User: The target is an antibiotic biosynthesis monooxygenase from Actinomycetota: MATSLYARIHARPGHEQAVANLLATLAPAVQSEPGNLAFEPWRETDSAGTFFVYEVYADDEAFAAHLAAPHCEEFNTALAEHVTGGKSELTTLDALLETA

The starting binder is a nanobody: QVQLQESGGGLVQAGGSLRLSCTASGRFSAFAEMGWFRQAPGKEREFVATVSISGTRTDYADSVKGRFTISRDNAKNTVYLQMNSLKPEDTAVYYCAADYFWGVLRPDDELYWGQGTQVTVSS

Computed backbone of the complex, before any changes:
């Protein structure tokens, strides 16, 4: 069963571009993970400091491999000084509609 | 709905040892950070130890360094706290805590929590 989630990231004032750059570096690395099915970063139109990332992994084991990946540790270490609260917020998702 | 369940608490004499376990079950049971907090009666919940999913980064409260060891078994989604050289001051309810995001576990964060297990160290 696919593991779907989104992340919200709140850049500190003046750190918006640093967060954008970190996400731009992270995205190709995550998209290269064998178990990643989607990694789609977005910036809110009316809030330059607010970022949203939609993520899908093949299963819970693929999600665990993602969390353990060195590129994720590097990203999260670098991210901490640029974001309110020192980390992103993750929300897990269930599919609303059957895909048939 | 992920659930954290602690075990291994109990009564032990000062100088003794206990090993606590916490197992995550349900969907999304892998966490980037898992760790332990404790709360003695009348006191605030305090940080004890944390370990990252890779196992390469650990941290301990100063009061437990050298006596407690945190480890995890990712195949079982389980974190362990080996507590040696126990003191009456270690008496508390011990809580498992977890976060999907890499970083320091803080009690003010939106963490996932277990129900707690009592550790009592008699003199």
């Amino acid at each position: 069963m696919a593991t779907s989630l989104y992340a919200r990231i709140h850049a500190r004032p003046g750190h918006e571009q640093a967060v954008a750059n970190l996400l731009a570096t992270l995205a190709p690395a995550v998209q290269s993970e064998p178990g990643n099915l989607a990694f789609e970063p977005w910036r809110e139109t009316d809030s330059a400091g607010t970022f949203f990332v939609y993520e899908v992994y093949a299963d819970d084991e693929a999600f665990a491999a993602h969390l353990a990946a060195p590129h994720c540790e590097e990203f999260n270490t670098a991210l901490a000084e640029h974001v309110t609260g020192g980390k992103s917020e993750l929300t897990t998702l269930d599919a609303l509609l059957e895909t048939a | 709905q992920v659930q954290l369940q602690e075990s291994g608490g109990g009564l032990v004499q000062a100088g003794g040892s206990l090993r606590l376990s916490c197992t995550a079950s349900g969907r999304f049971s892998a966490f980037a950070e898992m760790g332990w907090f404790r709360q003695a009666p009348g006191k605030e919940r305090e940080f004890v130890a944390t370990v990252s999913i890779s196992g390469t980064r650990t941290d301990y409260a100063d009061s437990v360094k050298g006596r407690f060891t945190i480890s995890r078994d990712n195949a079982k989604n389980t974190v362990y706290l080996q507590m040696n050289s126990l003191k009456p001051e270690d008496t508390a309810v011990y809580y498992c805590a977890a976060d999907y995001f890499w970083g320091v576990l803080r009690p003010d964060d939106e963490l996932y929590w277990g129900q707690g297990t009592q550790v009592t160290v008699s003199s």

Where do they meet?

Model: All structures and binding outcomes here are computed rather than measured. Numbering runs sequentially along each chain, with no antibody scheme.

In the binder's CDR1, Arg27 forms a salt bridge with target Asp94, and Phe28 rests on target Thr3 and Thr92. In CDR2, Ile53 meets the target's helical Leu67 and Ala68. In CDR3, Tyr100 covers target Phe63, Leu90 and Thr92, Phe101 and Trp102 both reach target Asn76, and Asp99 and Asp109 pair with target Lys87.

User: For the first round, say whether Ser52Asn raises predicted binding.

Model: It doesn't; predicted binding is flat. Neither residue makes a steady target contact. Binder Val104 and Asp109 lose their links to target Lys87 at no evident cost. Ser52 stays.

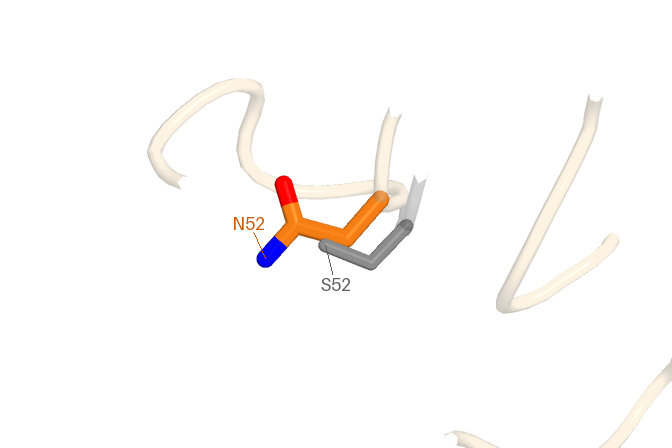
Ser52Asn, with the old side chain gray and the new orange; target residues, otherwise blue, are too distant to appear. In every panel, a dashed line is a polar contact in that particular model; the text counts only contacts that most of the models share.

User: Should Phe101Ser be considered a gain-of-binding variant in the model?

Model: Yes, the predicted gain is large. Phenylalanine lies against target Asn76, Leu79, Lys87 and Ser88. Serine keeps the Lys87 contact and hydrogen-bonds to the backbone of target Ser88 and Leu90. This strand edge probably suits a small hydroxyl partner better than a bulky ring. Ser101 is carried forward.

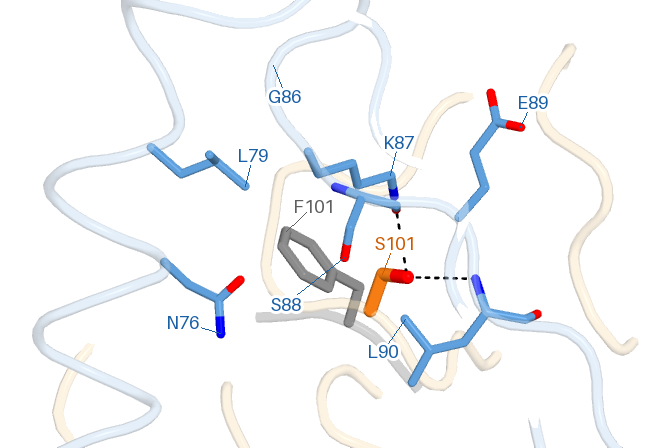
Phe101Ser beside target Asn76, Leu79, Lys87, Ser88 and Leu90.

User: How would predicted binding shift with Ser29Ala?

Model: It is not expected to shift. Neither side chain at this CDR1 position holds onto the target, and Ser29 remains.

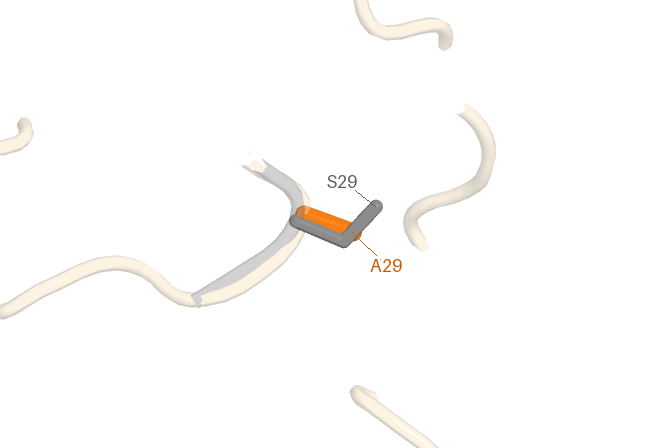
Ser29Ala, with no target residue near enough to draw.

User: Does Thr56Lys give better modelled affinity than the best design so far?

Model: No, modelled affinity is about equal. In CDR2, threonine hydrogen-bonds to target Glu73, while lysine finds no lasting partner despite its complementary charge. That bond appears dispensable. The edit is dropped.

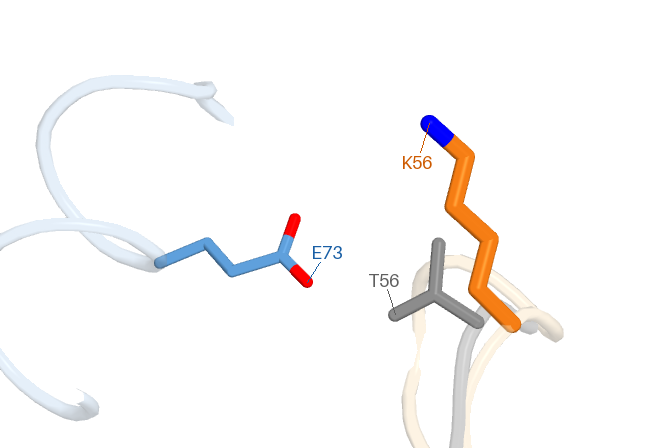
Thr56Lys near target Glu73.

User: Tyr112Pro: keep or toss?

Model: Either; computed binding is unaffected. This CDR3 tyrosine only grazes target Thr92. Proline loses that touch, and binder Asp109 loses its salt bridge to target Lys87. Tyr112 stays by default.

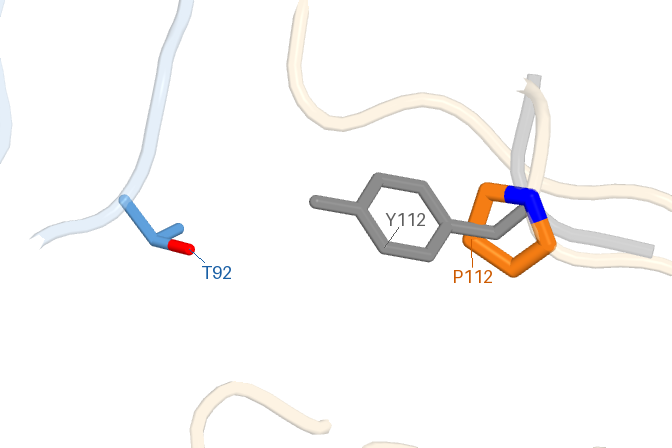
Tyr112Pro near target Thr92.

User: What verdict would you give Ser101Thr?

Model: Neutral; predicted binding is level. Threonine keeps the hydrogen bond to target Ser88's backbone and adds packing there, but loses the bond to target Leu90. Either small hydroxyl side chain seems to serve. Ser101 is retained.

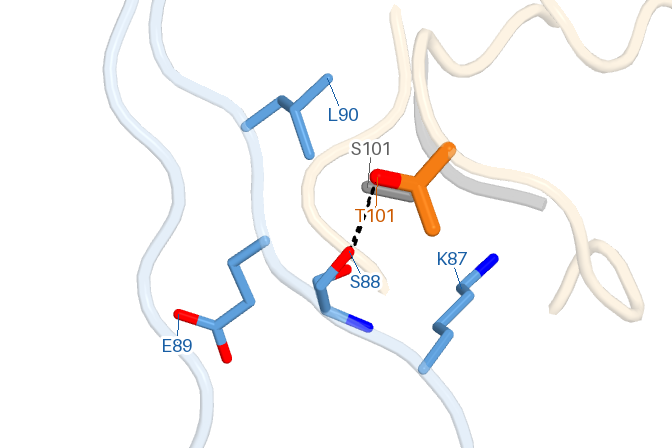
Ser101Thr beside target Lys87, Ser88, Glu89 and Leu90.

User: Say whether Asp108Gly raises predicted binding.

Model: It doesn't; the prediction is about the same. This CDR3 position has no stable target contact before or after, and Asp108 stays.

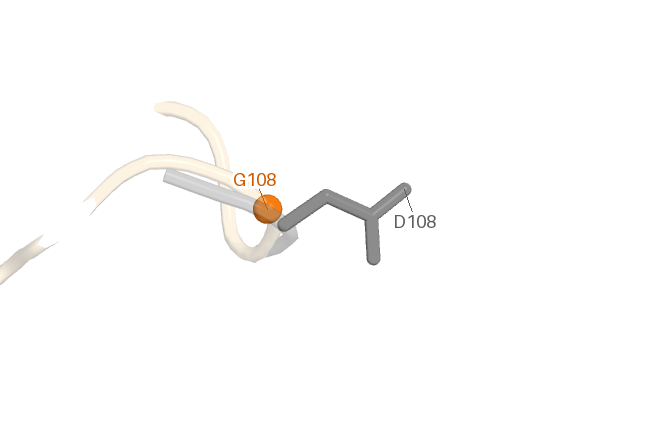
Asp108Gly, with no target residue within drawing range.

User: Should Asp99Lys + Tyr100His + Trp102Leu + Tyr112Trp count as a gain?

Model: No, predicted binding falls sharply. Beforehand, Asp99 pairs with target Lys87, Tyr100 covers the patch around target Leu90, Trp102 rests on target Glu73 and Asn76, and Tyr112 brushes target Thr92. The variant cannot be placed reliably, so its contacts are unknown. Charge repulsion and lost aromatic surface are plausible causes, but no edit is isolated. All are discarded.

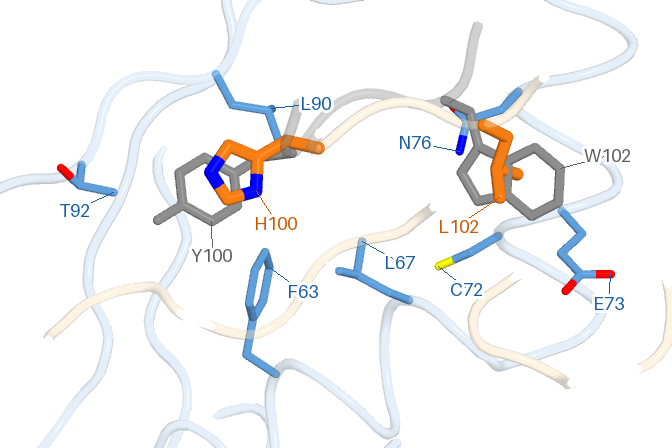
Trp102Leu + Tyr100His among target Phe63, Leu67, Glu73, Asn76, Leu90 and Thr92.

User: How would predicted binding shift with Phe28His + Ser29Ala + Ala32Gln + Asp99Asn?

Model: It is expected to strengthen. His28 preserves the ring packing on target Thr3 and Thr92, trading a backbone hydrogen bond to target Asp60 for a bond to target Asp94. Where Ala32 only skims target Leu67, Gln32 lies against it and hydrogen-bonds to its backbone. Ala29 now brushes target Asp60, and Asn99 gives up the salt bridge to target Lys87.

Elsewhere, binder Ile53 reaches target Ala64, and target Glu73 exchanges its bond to binder Thr56 for a salt bridge with binder Arg57 and a hydrogen bond with binder Trp102. The new polar contacts may explain the gain, though the credit belongs to the set. This becomes the best design so far.

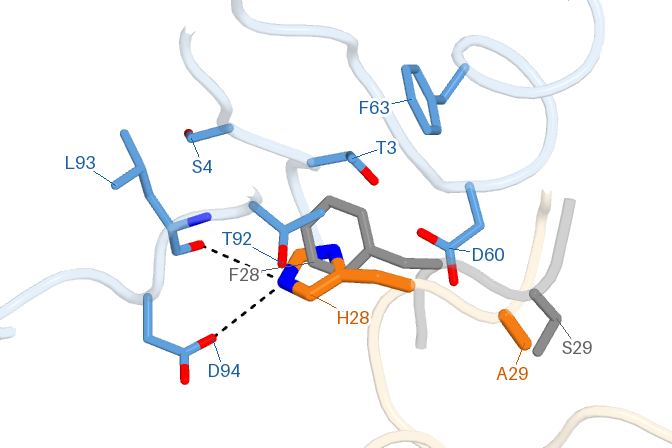
Phe28His + Ser29Ala near target Thr3, Asp60, Thr92 and Asp94.

User: Does His28Arg + Phe31Tyr + Asn99Arg + Tyr100His improve on that design's modelled affinity?

Model: No, modelled affinity is far poorer. The edits replace the His28 and Tyr100 rings on target Thr92, along with light touches from Phe31 on target Leu67 and Asn99 on target Lys87. No dependable arrangement emerges to show new contacts. Tyr100His also features in the earlier sharp loss, which makes it a suspect without proving it responsible. None is kept.

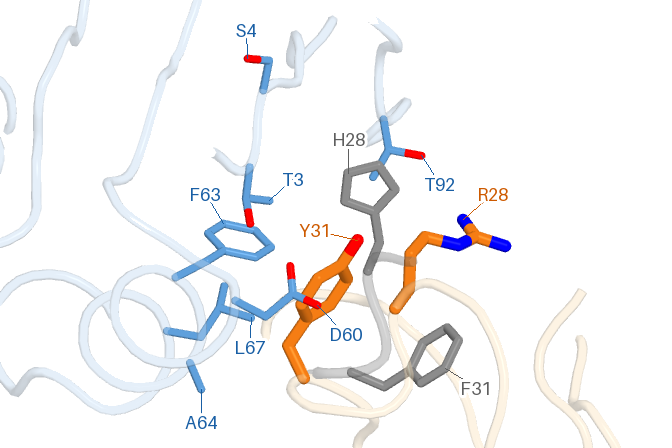
His28Arg + Phe31Tyr near target Thr3, Asp60, Phe63, Leu67 and Thr92.

User: Phe31Leu + Ile53Leu + Ser54Ala + Ser101Gly: keep or toss?

Model: Toss; predicted binding worsens greatly. Phe31, Ile53 and Ser54 originally face the target helix bearing Leu67 and Ala68. Glycine removes the hydroxyl that Ser101 offers the backbone of target Ser88 and Leu90. Either region could be responsible, since the new complex is too uncertain to read.

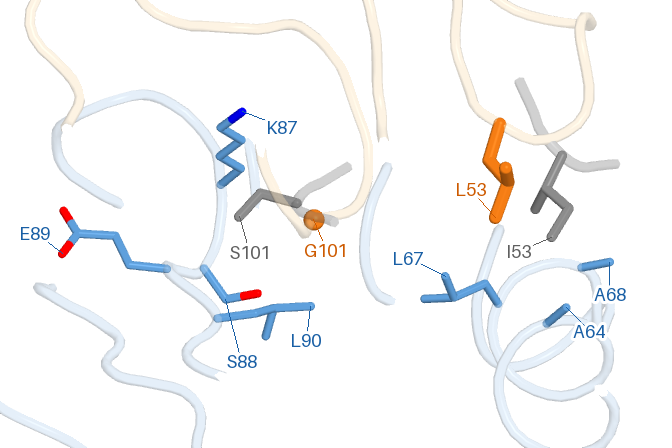
Ile53Leu + Ser101Gly with target Ala64, Leu67, Ala68, Ser88 and Leu90.

User: What is the verdict on His28Phe + Ser52Ala + Thr56Arg + Gly103Ala?

Model: Unfavorable; computed binding drops steeply. Phe28 bonds through its backbone to target Asp60, and the histidine's bond to target Asp94 goes. Ala52 stays out of contact, while Ala103 presses more closely on target Lys87. Arg56 gains a salt bridge to target Glu73, but binder Arg57 loses its own, and binder Gln32 lets go of target Leu67. The new contacts apparently fail to repay those lost, and the set is rejected.

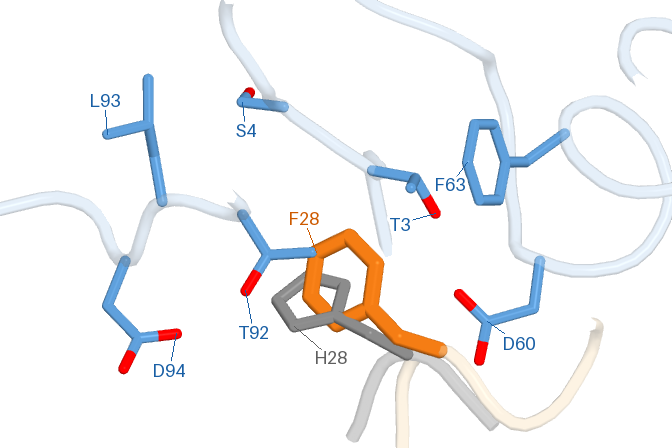
His28Phe beside target Thr3, Asp60, Thr92 and Asp94.

User: Say whether Ile53Phe raises predicted binding.

Model: It doesn't; it lowers predicted binding greatly. Both side chains contact target Ala64, Leu67 and Ala68, but binder Gln32 loses its hydrogen bond to target Leu67's backbone. The larger ring may disturb how the loops sit against this helix. Ile53 stays.

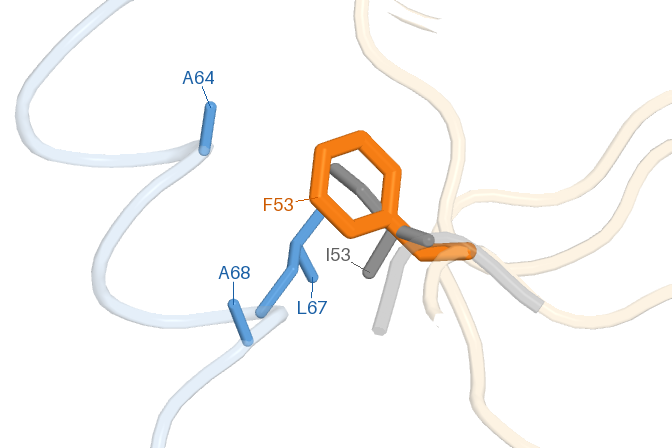
Ile53Phe against target Ala64, Leu67 and Ala68.

User: Should Ser54Gly + Asn99Asp + Pro107Leu + Glu110Asp be considered a gain?

Model: No, the predicted effect is neutral. Gly54 has less contact with target Ala68, Asp99 restores the salt bridge to target Lys87, and binder Ser101 also settles against that lysine. Binder positions 107 and 110 remain without steady partners. The salt bridge seems optional, and the edits are left behind.

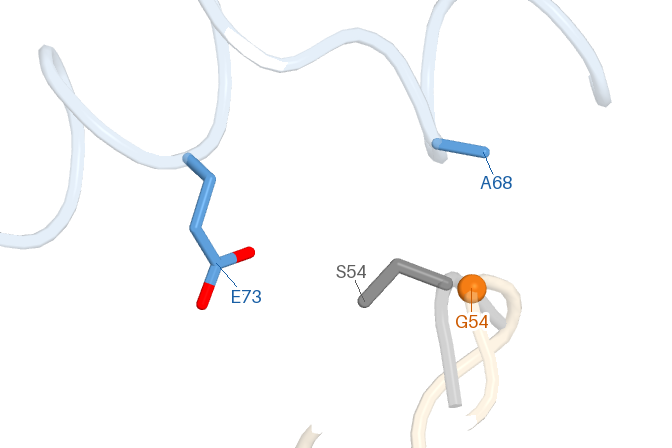
Ser54Gly near target Ala68 and Glu73.

User: How would predicted binding shift with Ser54Val?

Model: It is expected to hold steady. Valine sits on target Ala68 as serine does, suggesting that the hydroxyl is unnecessary here. Ser54 remains.

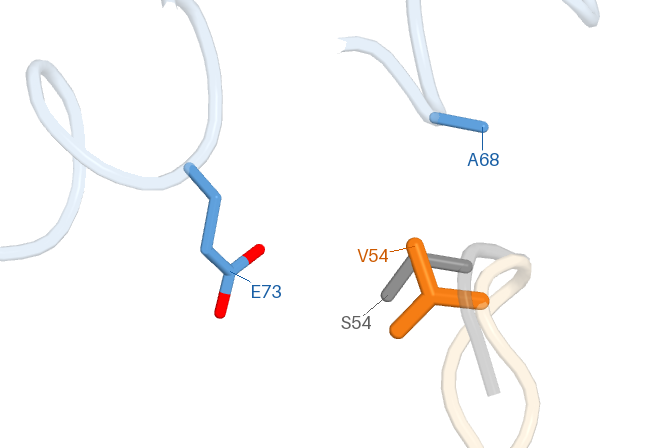
Ser54Val near target Ala68 and Glu73.

User: Does Tyr100Arg give better modelled affinity than the best design so far?

Model: No, modelled affinity is poorer. Arginine keeps tyrosine's contact with target Thr92 but loses target Leu90, probably because a charged, flexible chain covers leucine less well than a ring. Binder Gln32 and Arg27 also lose contact with target Leu67 and Met1, respectively, although binder Ser101 gains contact with target Lys87. Tyr100 stays.

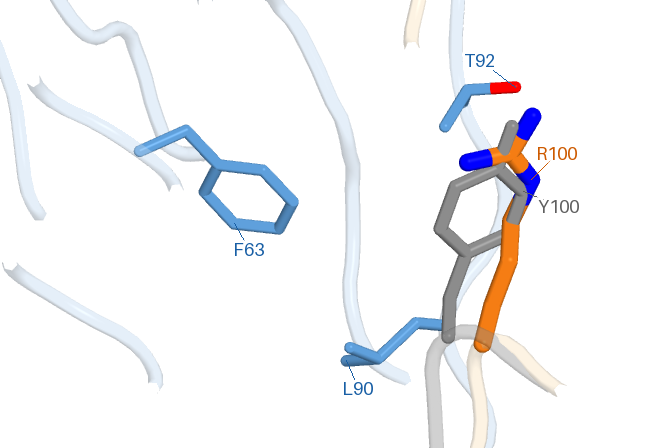
Tyr100Arg beside target Phe63, Leu90 and Thr92.

User: His28Phe + Gln32Glu + Ser52Asn + Asn99Asp: keep or toss?

Model: Toss; predicted binding worsens. Phe28 adds target Ser4 and Asp60 but lacks the bond to target Asp94. Glu32 scarcely reaches target Leu67, plausibly because glutamate cannot donate glutamine's hydrogen bond. Asp99 regains its salt bridge with target Lys87. Asn52 grazes target Glu73, which bonds to binder Thr56 in place of Arg57 and Trp102. This round cannot apportion the loss.

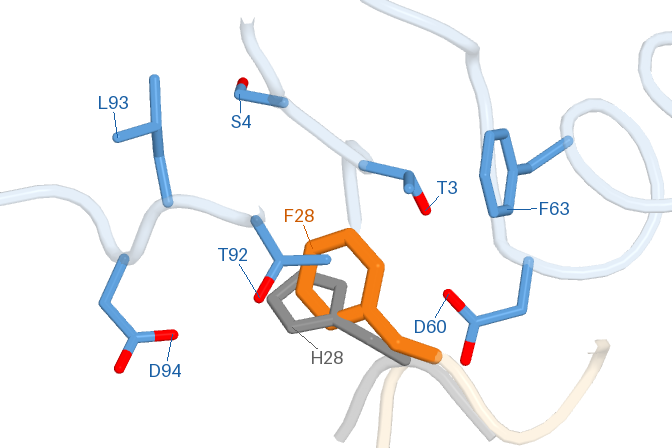
His28Phe with target Thr3, Ser4, Asp60, Thr92 and Asp94.

User: Which design is best overall?

Model: The one carrying Phe28His + Ser29Ala + Ala32Gln + Asp99Asn + Phe101Ser, which has a confidently modelled interface and is predicted to bind far better than the start: QVQLQESGGGLVQAGGSLRLSCTASGRHAAFQEMGWFRQAPGKEREFVATVSISGTRTDYADSVKGRFTISRDNAKNTVYLQMNSLKPEDTAVYYCAANYSWGVLRPDDELYWGQGTQVTVSS

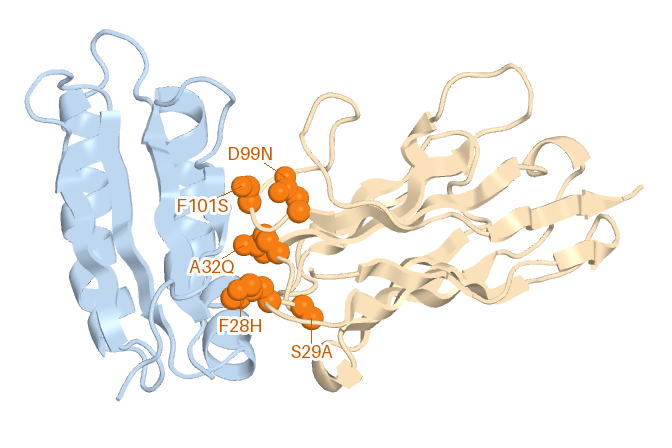
The whole complex, with the target pale blue, the binder pale orange and side chains that differ from the start as orange spheres.

User: What does this target want from a binder?

Model: The predictions favor serine or threonine at binder position 101, bonding to the target backbone around Ser88. They favor tyrosine at 100 over target Leu90 and Thr92, and compact, hydrophobic isoleucine at 53 against the target helix. Single edits support each of these.

With evidence only from combined edits, they favor binder His28 near target Asp94 and Gln32 at target Leu67's backbone, with binder Arg57 and Trp102 engaging target Glu73. Binder Arg27 pairs with target Asp94 but is untested, and binder position 54 tolerates several small residues.

They argue against phenylalanine at binder positions 53 and 101, arginine at 100, and changing several contacting residues without preserving their interactions. Edits away from the interface change little, and an added salt bridge does not guarantee better predicted binding.